Side-chain recognition between a nanobody and an enterococcal FeS cluster biogenesis protein

The starting design was a 116-residue nanobody (VHH), modelled against an FeS cluster biogenesis domain-containing protein from Enterococcus. All structures and binding effects described here were inferred by computation, and none was observed experimentally.

Target sequence: MELSISSEAQAVIQAKLKTGDRLLLDNEDGHGPFVDHAVSCQLNSGFRLLLVSEAIDAELLADYSIQLPTEIGPVFVKPSGTFLLDAVNCLMIEPSYKRLQLKSDGGILSPNIPIIRKEREDIG

Starting nanobody: EVQLVESGGGLVQAGGSLRLSCAASGSLSGVSWEGWYRQAPGKQRVVVASITSDGLIFYSNSVKGRFTISRDNAKNTVYLQMNSLKPEDTAVYYCWLMKSTFKNYWGQGTQVTVSS

Computed backbone of the complex, before any changes:
């Protein structure tokens, strides 16, 4: 299983990164430390890219046990998220609205991937 | 804890080569990632090259074909061979190590300056 990141997507993500951030390609399956309890019952089917501050305790990331090397460093995924991926996947910027998308040979896996920072104060 | 010591930086003319070394010491169990980041003046620290404990290697697009990362397990040392250097490669280069517990360790940095 491979993940690549287009040059344009790299620039967008790197502009938001801070030193020591852990990058998570997070499937929103209702499990783990970053479940958004404030979202009303609106289903968000797909992935978020979480930029997790080094200040957040690493034990909270234990569920993200799958690691994928990429052009901007390691990206971590929950085992449940791997079932939503294909063998070869790419993060890219779609040209119309300049949104981060996840694609594969099978088409668009997630048409809009929000990039979200998680700081220590976001964890209770 | 882990200590990382970089060496091999310096001043070089464009088109030249340098070899960086990063010696790791201390508690080295559970290492999952090692590599090199760089930080140009006024810029964020960005990845250059990385190697997993399983030997998978990755390069940023800006250095592919010019830089080579390697590891000597007997010496706990990671190398970065930098060829065909450009002024754009001028930066402080940091050795980096991540454990499977997601803990990051950084070296103090070594300056690389490429003159035109």
């Amino acid at each position: 299983m491979e993940l690549s990141i287009s040059s344009e997507a790299q620039a967008v993500i790197q502009a938001k990164l801070k030193t020591g951030d852990r990058l998570l390609l997070d499937n929103e399956d209702g499990h783990g430390p970053f479940v958004d309890h404030a979202v009303s019952c609106q289903l968000n089917s797909g992935f978020r890219l979480l930029l997790v501050s080094e200040a957040i305790d690493a034990e909270l990331l234990a569920d993200y046990s799958i690691q994928l090397p990429t052009e901007i460093g390691p990206v971590f995924v929950k085992p449940s998220g791997t079932f939503l991926l294909d063998a070869v996947n790419c993060l890219m910027i779609e040209p119309s609205y300049k949104r981060l998308q996840l694609k594969s040979d099978g088409g668009i896996l997630s048409p809009n991937i929000p990039i979200i920072r998680k700081e220590r104060e976001d964890i209770g | 804890e882990v200590q990382l010591v970089e060496s091999g930086g310096g001043l070089v003319q464009a088109g030249g080569s340098l070899r960086l070394s990063c010696a790791a010491s201390g508690s080295l169990s559970g290492v999952s990632w090692e590599g090199w980041y760089r930080q140009a003046p006024g810029k964020q620290r960005v990845v250059v090259a990385s190697i997993t404990s399983d030997g998978l290697i990755f390069y940023s697009n800006s250095v592919k074909g010019r830089f080579t990362i390697s590891r000597d397990n007997a010496k706990n040392t990671v190398y970065l061979q930098m060829n065909s250097l450009k002024p754009e490669d001028t930066a402080v280069y940091y050795c980096w190590l991540m454990k499977s517990t997601f803990k990051n360790y950084w070296g103090q940095g070594t300056q690389v300056t490429v003159s035109s």

Residues are numbered sequentially along each chain, without an antibody numbering scheme. The binder's W33 (CDR1), F58 (CDR2), W96 and M98 (CDR3) covered a target surface running from Q67 to F76. In CDR3, F102 lay against target A58, L61 and F76, while N104 hydrogen-bonded to target E54 and the backbone of target G20. Framework residues reached the target loops around T19 and I72. Every mutation was made in the binder, on the best design so far, called the template.

1. Versus the template, the S32->G/F102->V mutant was predicted to be the weaker binder. S32 had only grazed target Q67, but F102 had covered a hydrophobic patch that valine may have been too short to span. No reliable pose emerged to test this inference.

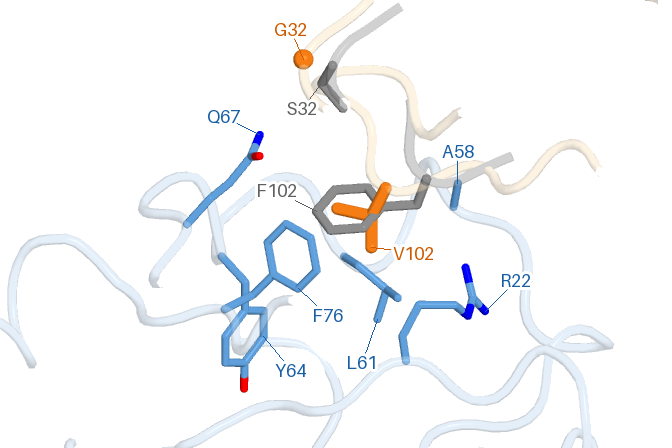
Close-up of S32->G/F102->V near target R22, L61, Q67 and F76, with old side chains gray, new ones orange and target residues blue, as in all close-ups. These views use one predicted model apiece and draw its polar contacts as dashes; the text goes by what most predictions agree on, which may be fewer bonds.

2. The binder bearing S32->E/W33->Y was expected to engage the target less tightly than the template. W33 had hydrogen-bonded to target Q67 and rested on target P69 and P74. The mutant could not be placed with confidence, so the effects of the new charge and the smaller ring remained unresolved.

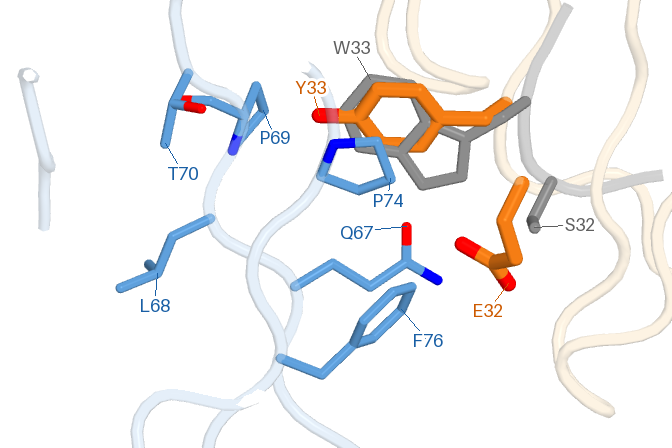
S32->E/W33->Y beside target Q67, P69 and P74.

3. The Y59->V/N104->E mutant was computed to associate far less readily than the template. Y59 (CDR2) had scarcely reached target E71, whereas N104 had bonded to target G20 and E54. Glutamate cannot donate hydrogen bonds as an amide does and may have repelled target E54, although no dependable pose was obtained.

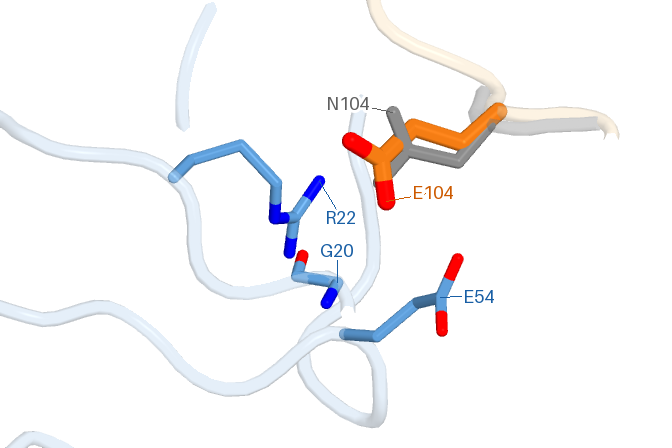
N104->E, laid onto the template's pose, near target G20, R22 and E54.

4. The predicted effect of W33->F/F102->L was favorable for binding, and this mutant became the template. F33 gave up the hydrogen bond to target Q67 but kept the packing and extended it to target F76, while binder S32 took over bonding to Q67. L102 packed against target R22, L61 and F76, without the earlier A58 contact or backbone bond to R22. Binder T52 and M98 also gained contacts with target P69 and P74, respectively. The smaller side chains may have let the surfaces settle together, but neither mutation could be credited alone.

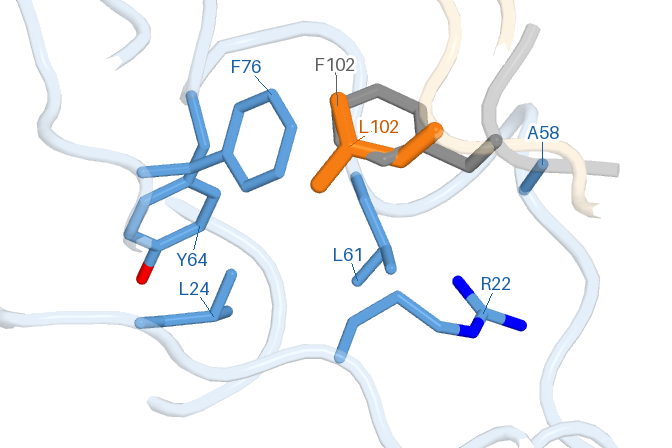
F102->L among target R22, A58, L61 and F76.

5. Against this template, S32->E/L102->F gave what was predicted to be a much weaker binder, with no trustworthy pose. Glutamate replaced the small hydroxyl that now bonded to target Q67, and the ring returned to the patch at target L61 and F76. Either could have disturbed the fit.

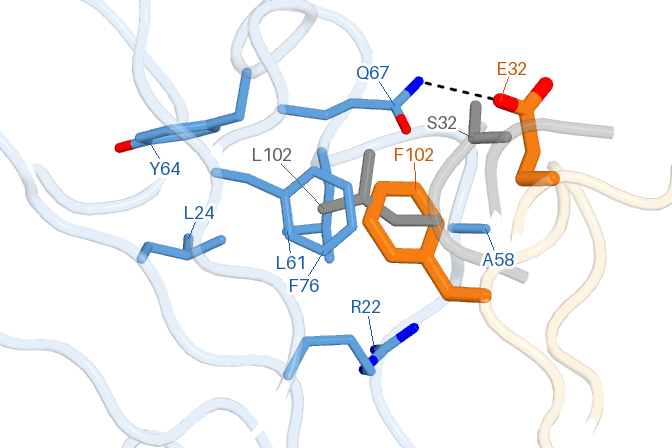
S32->E/L102->F near target R22, L61, Q67 and F76.

6. With W96->Y/L102->W, the binder was modelled as engaging far less tightly than the template. W96 had rested on target P74, and L102 on target R22, L61 and F76. An indole at 102 may have been too bulky, but the mutant's position was too uncertain to tell.

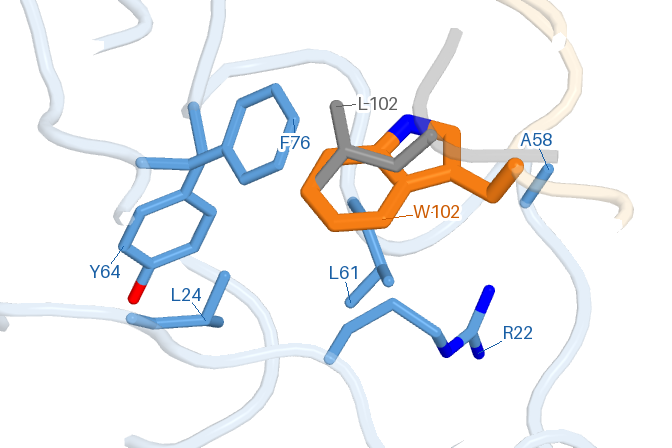
L102->W near target R22, L61 and F76.

7. The L102->F/N104->D mutant was expected to associate less readily than the template. F102 retained the leucine's partners and added target A58, but D104 made no lasting contact, forfeiting the bonds to target G20 and E54. Binder W106 also lost a bond to target E54, and binder R45 left target T19. A carboxylate probably suited this acidic neighborhood poorly.

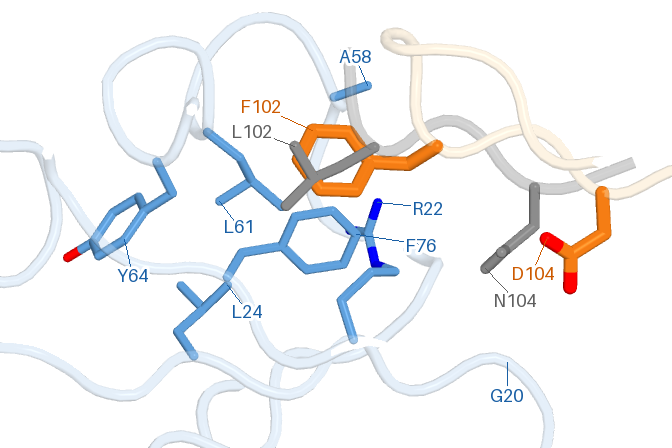
L102->F/N104->D near target G20, R22, L61 and F76.

8. The computed effect of M98->Q/L102->V was strongly unfavorable, and no reliable pose was found. M98 had lain on target P74 and F76, the latter shared with L102. Making one side chain polar and shortening the other plausibly weakened the hydrophobic cover of that ring.

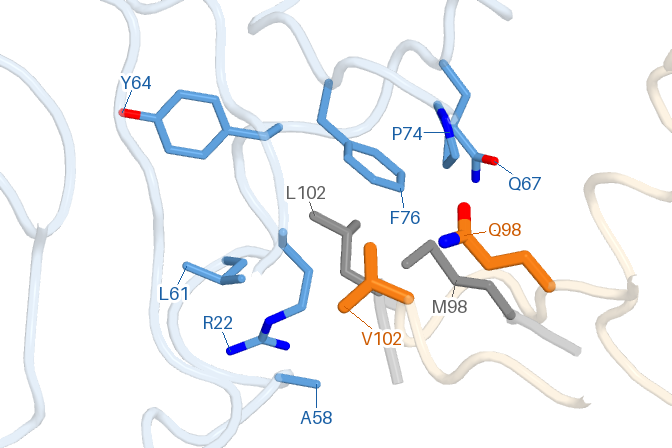
M98->Q/L102->V near target L61, P74 and F76.

9. Compared with the template, the F33->V/L102->F mutant was predicted to bind more weakly. F102 additionally reached target A58 and Y64, but V33 merely brushed target Q67 and abandoned target P69, P74 and F76. The bonds from binder N104 and W106 to target E54 also disappeared. Extra contact at 102 apparently could not offset these losses.

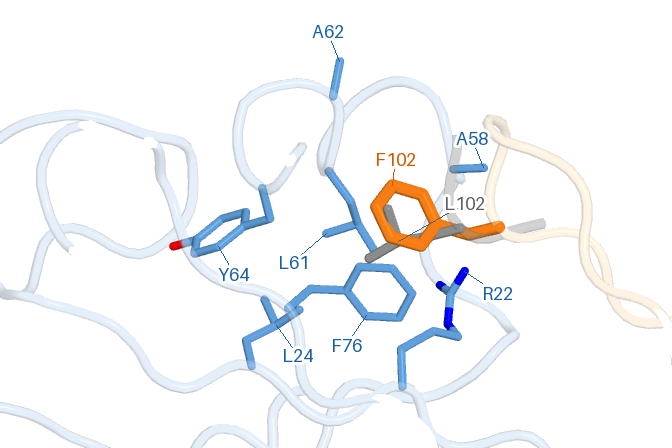
L102->F near target A58, L61, Y64 and F76.

10. The binder carrying T52->M/S100->R was predicted to engage more tightly than the template, and replaced it. In CDR2, M52 packed on target P69 as threonine had, perhaps fitting the proline ring better with its flexible, nonpolar chain. In CDR3, R100 just reached target Q67, where serine had made no steady contact. These small differences did not clearly explain the gain.

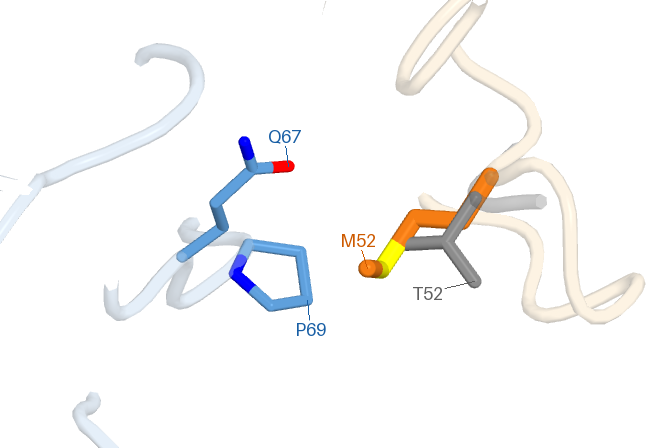
T52->M beside target Q67 and P69.

11. The L56->S/F58->T mutant was computed to associate less readily than the template. In CDR2, S56 lost the leucine's light touch on target P69, while T58 kept target T70 but also withdrew from P69. Binder N104 lost its bond to target E54. Uncovering the proline from both positions may have been costly.

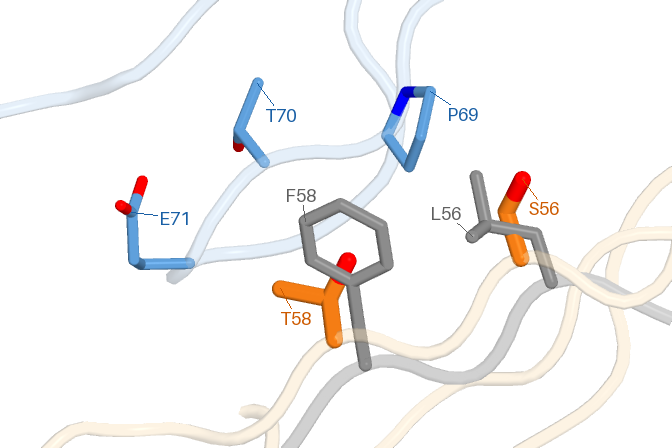
L56->S/F58->T near target P69, T70 and E71.

12. The modelled effect of S32->T/N104->Y was highly unfavorable. The original residues had been small hydrogen-bonding partners, S32 for target Q67 and N104 for target G20 and E54. Branching or bulk may have spoiled that geometry, though no confident placement was available to show it.

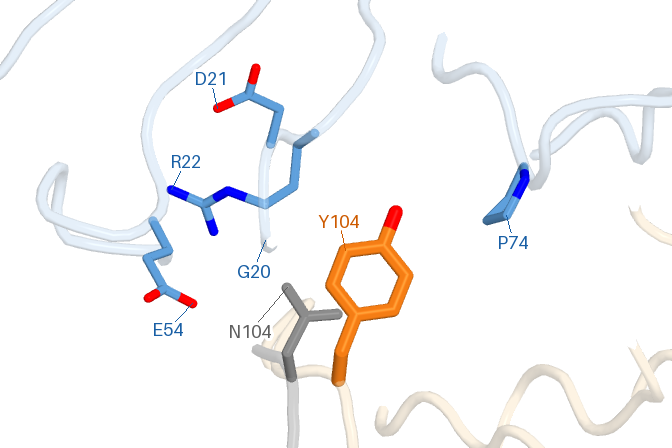
N104->Y near target G20, R22 and E54.

13. Versus the template, D54->E/F58->T was predicted to give a much stronger binder, which became the new template. Neither aspartate nor glutamate at binder position 54 (CDR2) held a steady contact, and T58 again kept target T70 while releasing P69. Binder Q44 gained a bond to the backbone of target T19, and binder M98 left target P74. The contacts did not account for so large a gain. F58->T had also appeared in mutant 11, so the accompanying mutation evidently mattered.

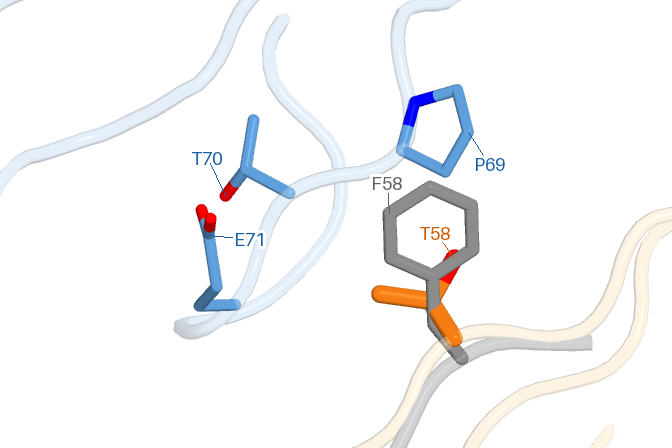
F58->T near target P69, T70 and E71.

14. The binder bearing Y59->W/R100->M was expected to engage less tightly than the template. Old and new residues alike only skimmed the target, at E71 and Q67 respectively. Binder M98 and W106 gained packing, but binder Q44 lost its bond to target T19, suggesting an indirect effect.

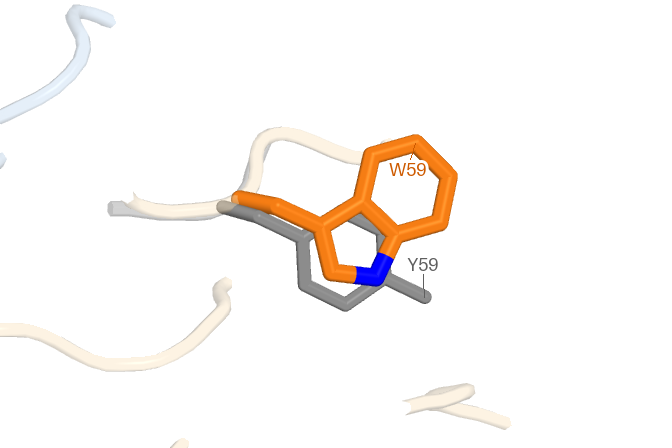
Y59->W, with no target residue close enough to be drawn.

15. The Y59->P/L102->I mutant was modelled as associating less readily than the template. P59 lost the faint contact with target E71. I102 still packed on target R22, L61 and F76 but lacked the backbone bond to R22 that L102 made in this template, although binder R100 gained a backbone bond to target Q67. Proline or the β-branched isoleucine may have constrained the main chain unhelpfully.

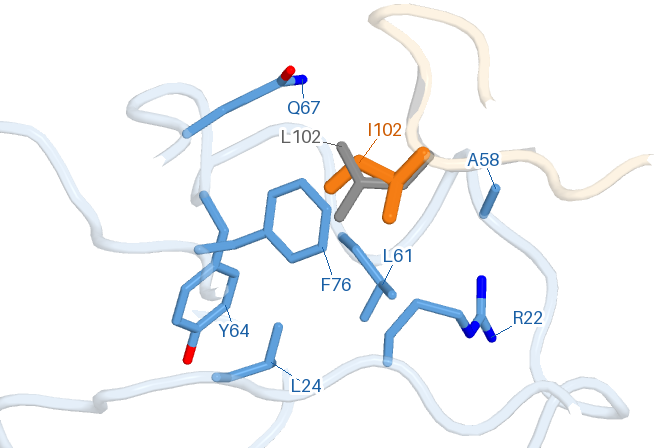
L102->I among target R22, L61 and F76.

16. The predicted effect of Y59->K/R100->L was unfavorable. K59 stayed at the margin of target E71, forming no salt bridge, and L100 remained as peripheral to target Q67 as arginine had been. The bond from binder Q44 to target T19 was again lost, but local contacts offered little explanation.

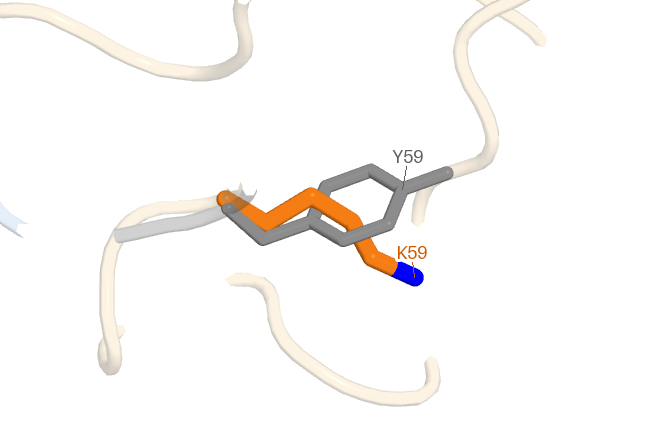
Y59->K, with no target residue within drawing distance.

17. Relative to the template, the F33->R/L102->Y mutant was computed to be a far weaker binder and had no credible pose. F33 and L102 had both contacted target F76 within largely nonpolar surroundings, which probably accommodated a charge or a bulky phenol poorly.

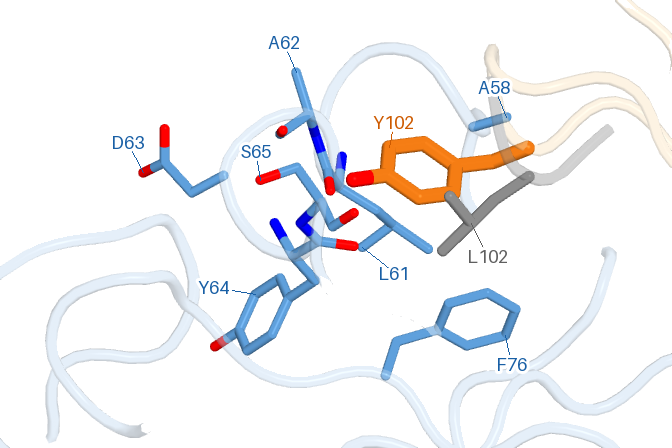
L102->Y, laid onto the template's pose, near target L61, Y64 and F76.

18. With L56->F/T58->V, the binder was predicted to engage far less tightly than the template. F56 packed on target P69, as L56 now did, and V58 added target P69 and E71 to the threonine's contact with T70. Binder Q44 lost its bond to target T19. Broader packing thus brought no advantage, and the size of the decline remained unexplained.

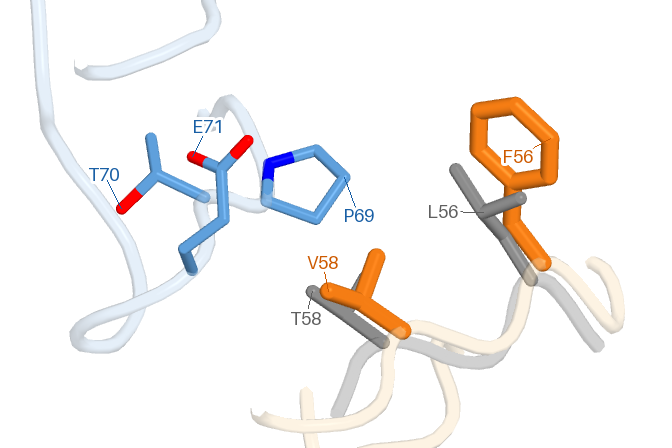
L56->F/T58->V near target P69, T70 and E71.

19. The L56->I/N104->I mutant was expected to associate less readily than the template. I56 retreated to a glancing contact with target P69. I104 packed on target G20 and R22, but its side chain could not reproduce the bonds to target G20 and E54, and binder Q44 again released target T19. Nonpolar contact seemed a poor substitute for the amide.

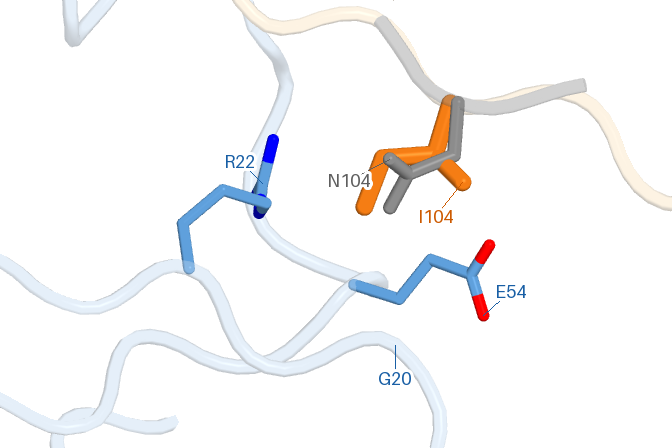
L56->I/N104->I near target G20, R22 and E54.

The best design overall was mutant 13, which carried W33->F/T52->M/D54->E/F58->T/S100->R/F102->L. It had a confidently modelled interface and was predicted to bind far better than the starting design.

Final nanobody: EVQLVESGGGLVQAGGSLRLSCAASGSLSGVSFEGWYRQAPGKQRVVVASIMSEGLITYSNSVKGRFTISRDNAKNTVYLQMNSLKPEDTAVYYCWLMKRTLKNYWGQGTQVTVSS

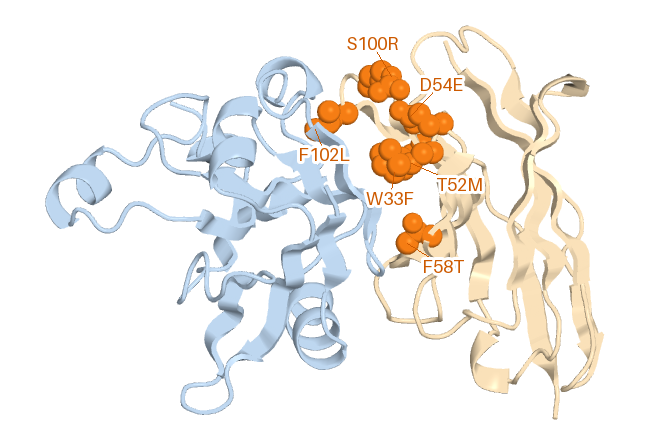
The final complex, with the target pale blue, the binder pale orange and side chains that differ from the start as orange spheres.

Because mutations came in pairs, the preferences at individual positions remained inferences. The predictions favored a moderately sized nonpolar cover for target P69, P74, F76 and L61, supplied by binder F33, M52, L56, W96, M98 and L102. At the edges they favored small polar side chains: binder S32 for target Q67, T58 against target T70, and N104 for target G20 and E54. The framework contributed too, with binder Q44 and R45 bonding to target T19, V47 packing on target I72 and G73, and W106 bonding to target E54. Binder E54, Y59 and R100 were worth retaining despite making little direct contact.

The predictions disfavored mutants that placed an acid at binder position 32 or 104, otherwise replaced N104, put valine or arginine at 33, or exchanged L102 for an aromatic or β-branched residue. Additional packing did not reliably help, and it repeatedly accompanied weaker predicted binding when hydrogen bonds to target T19 or E54 were lost.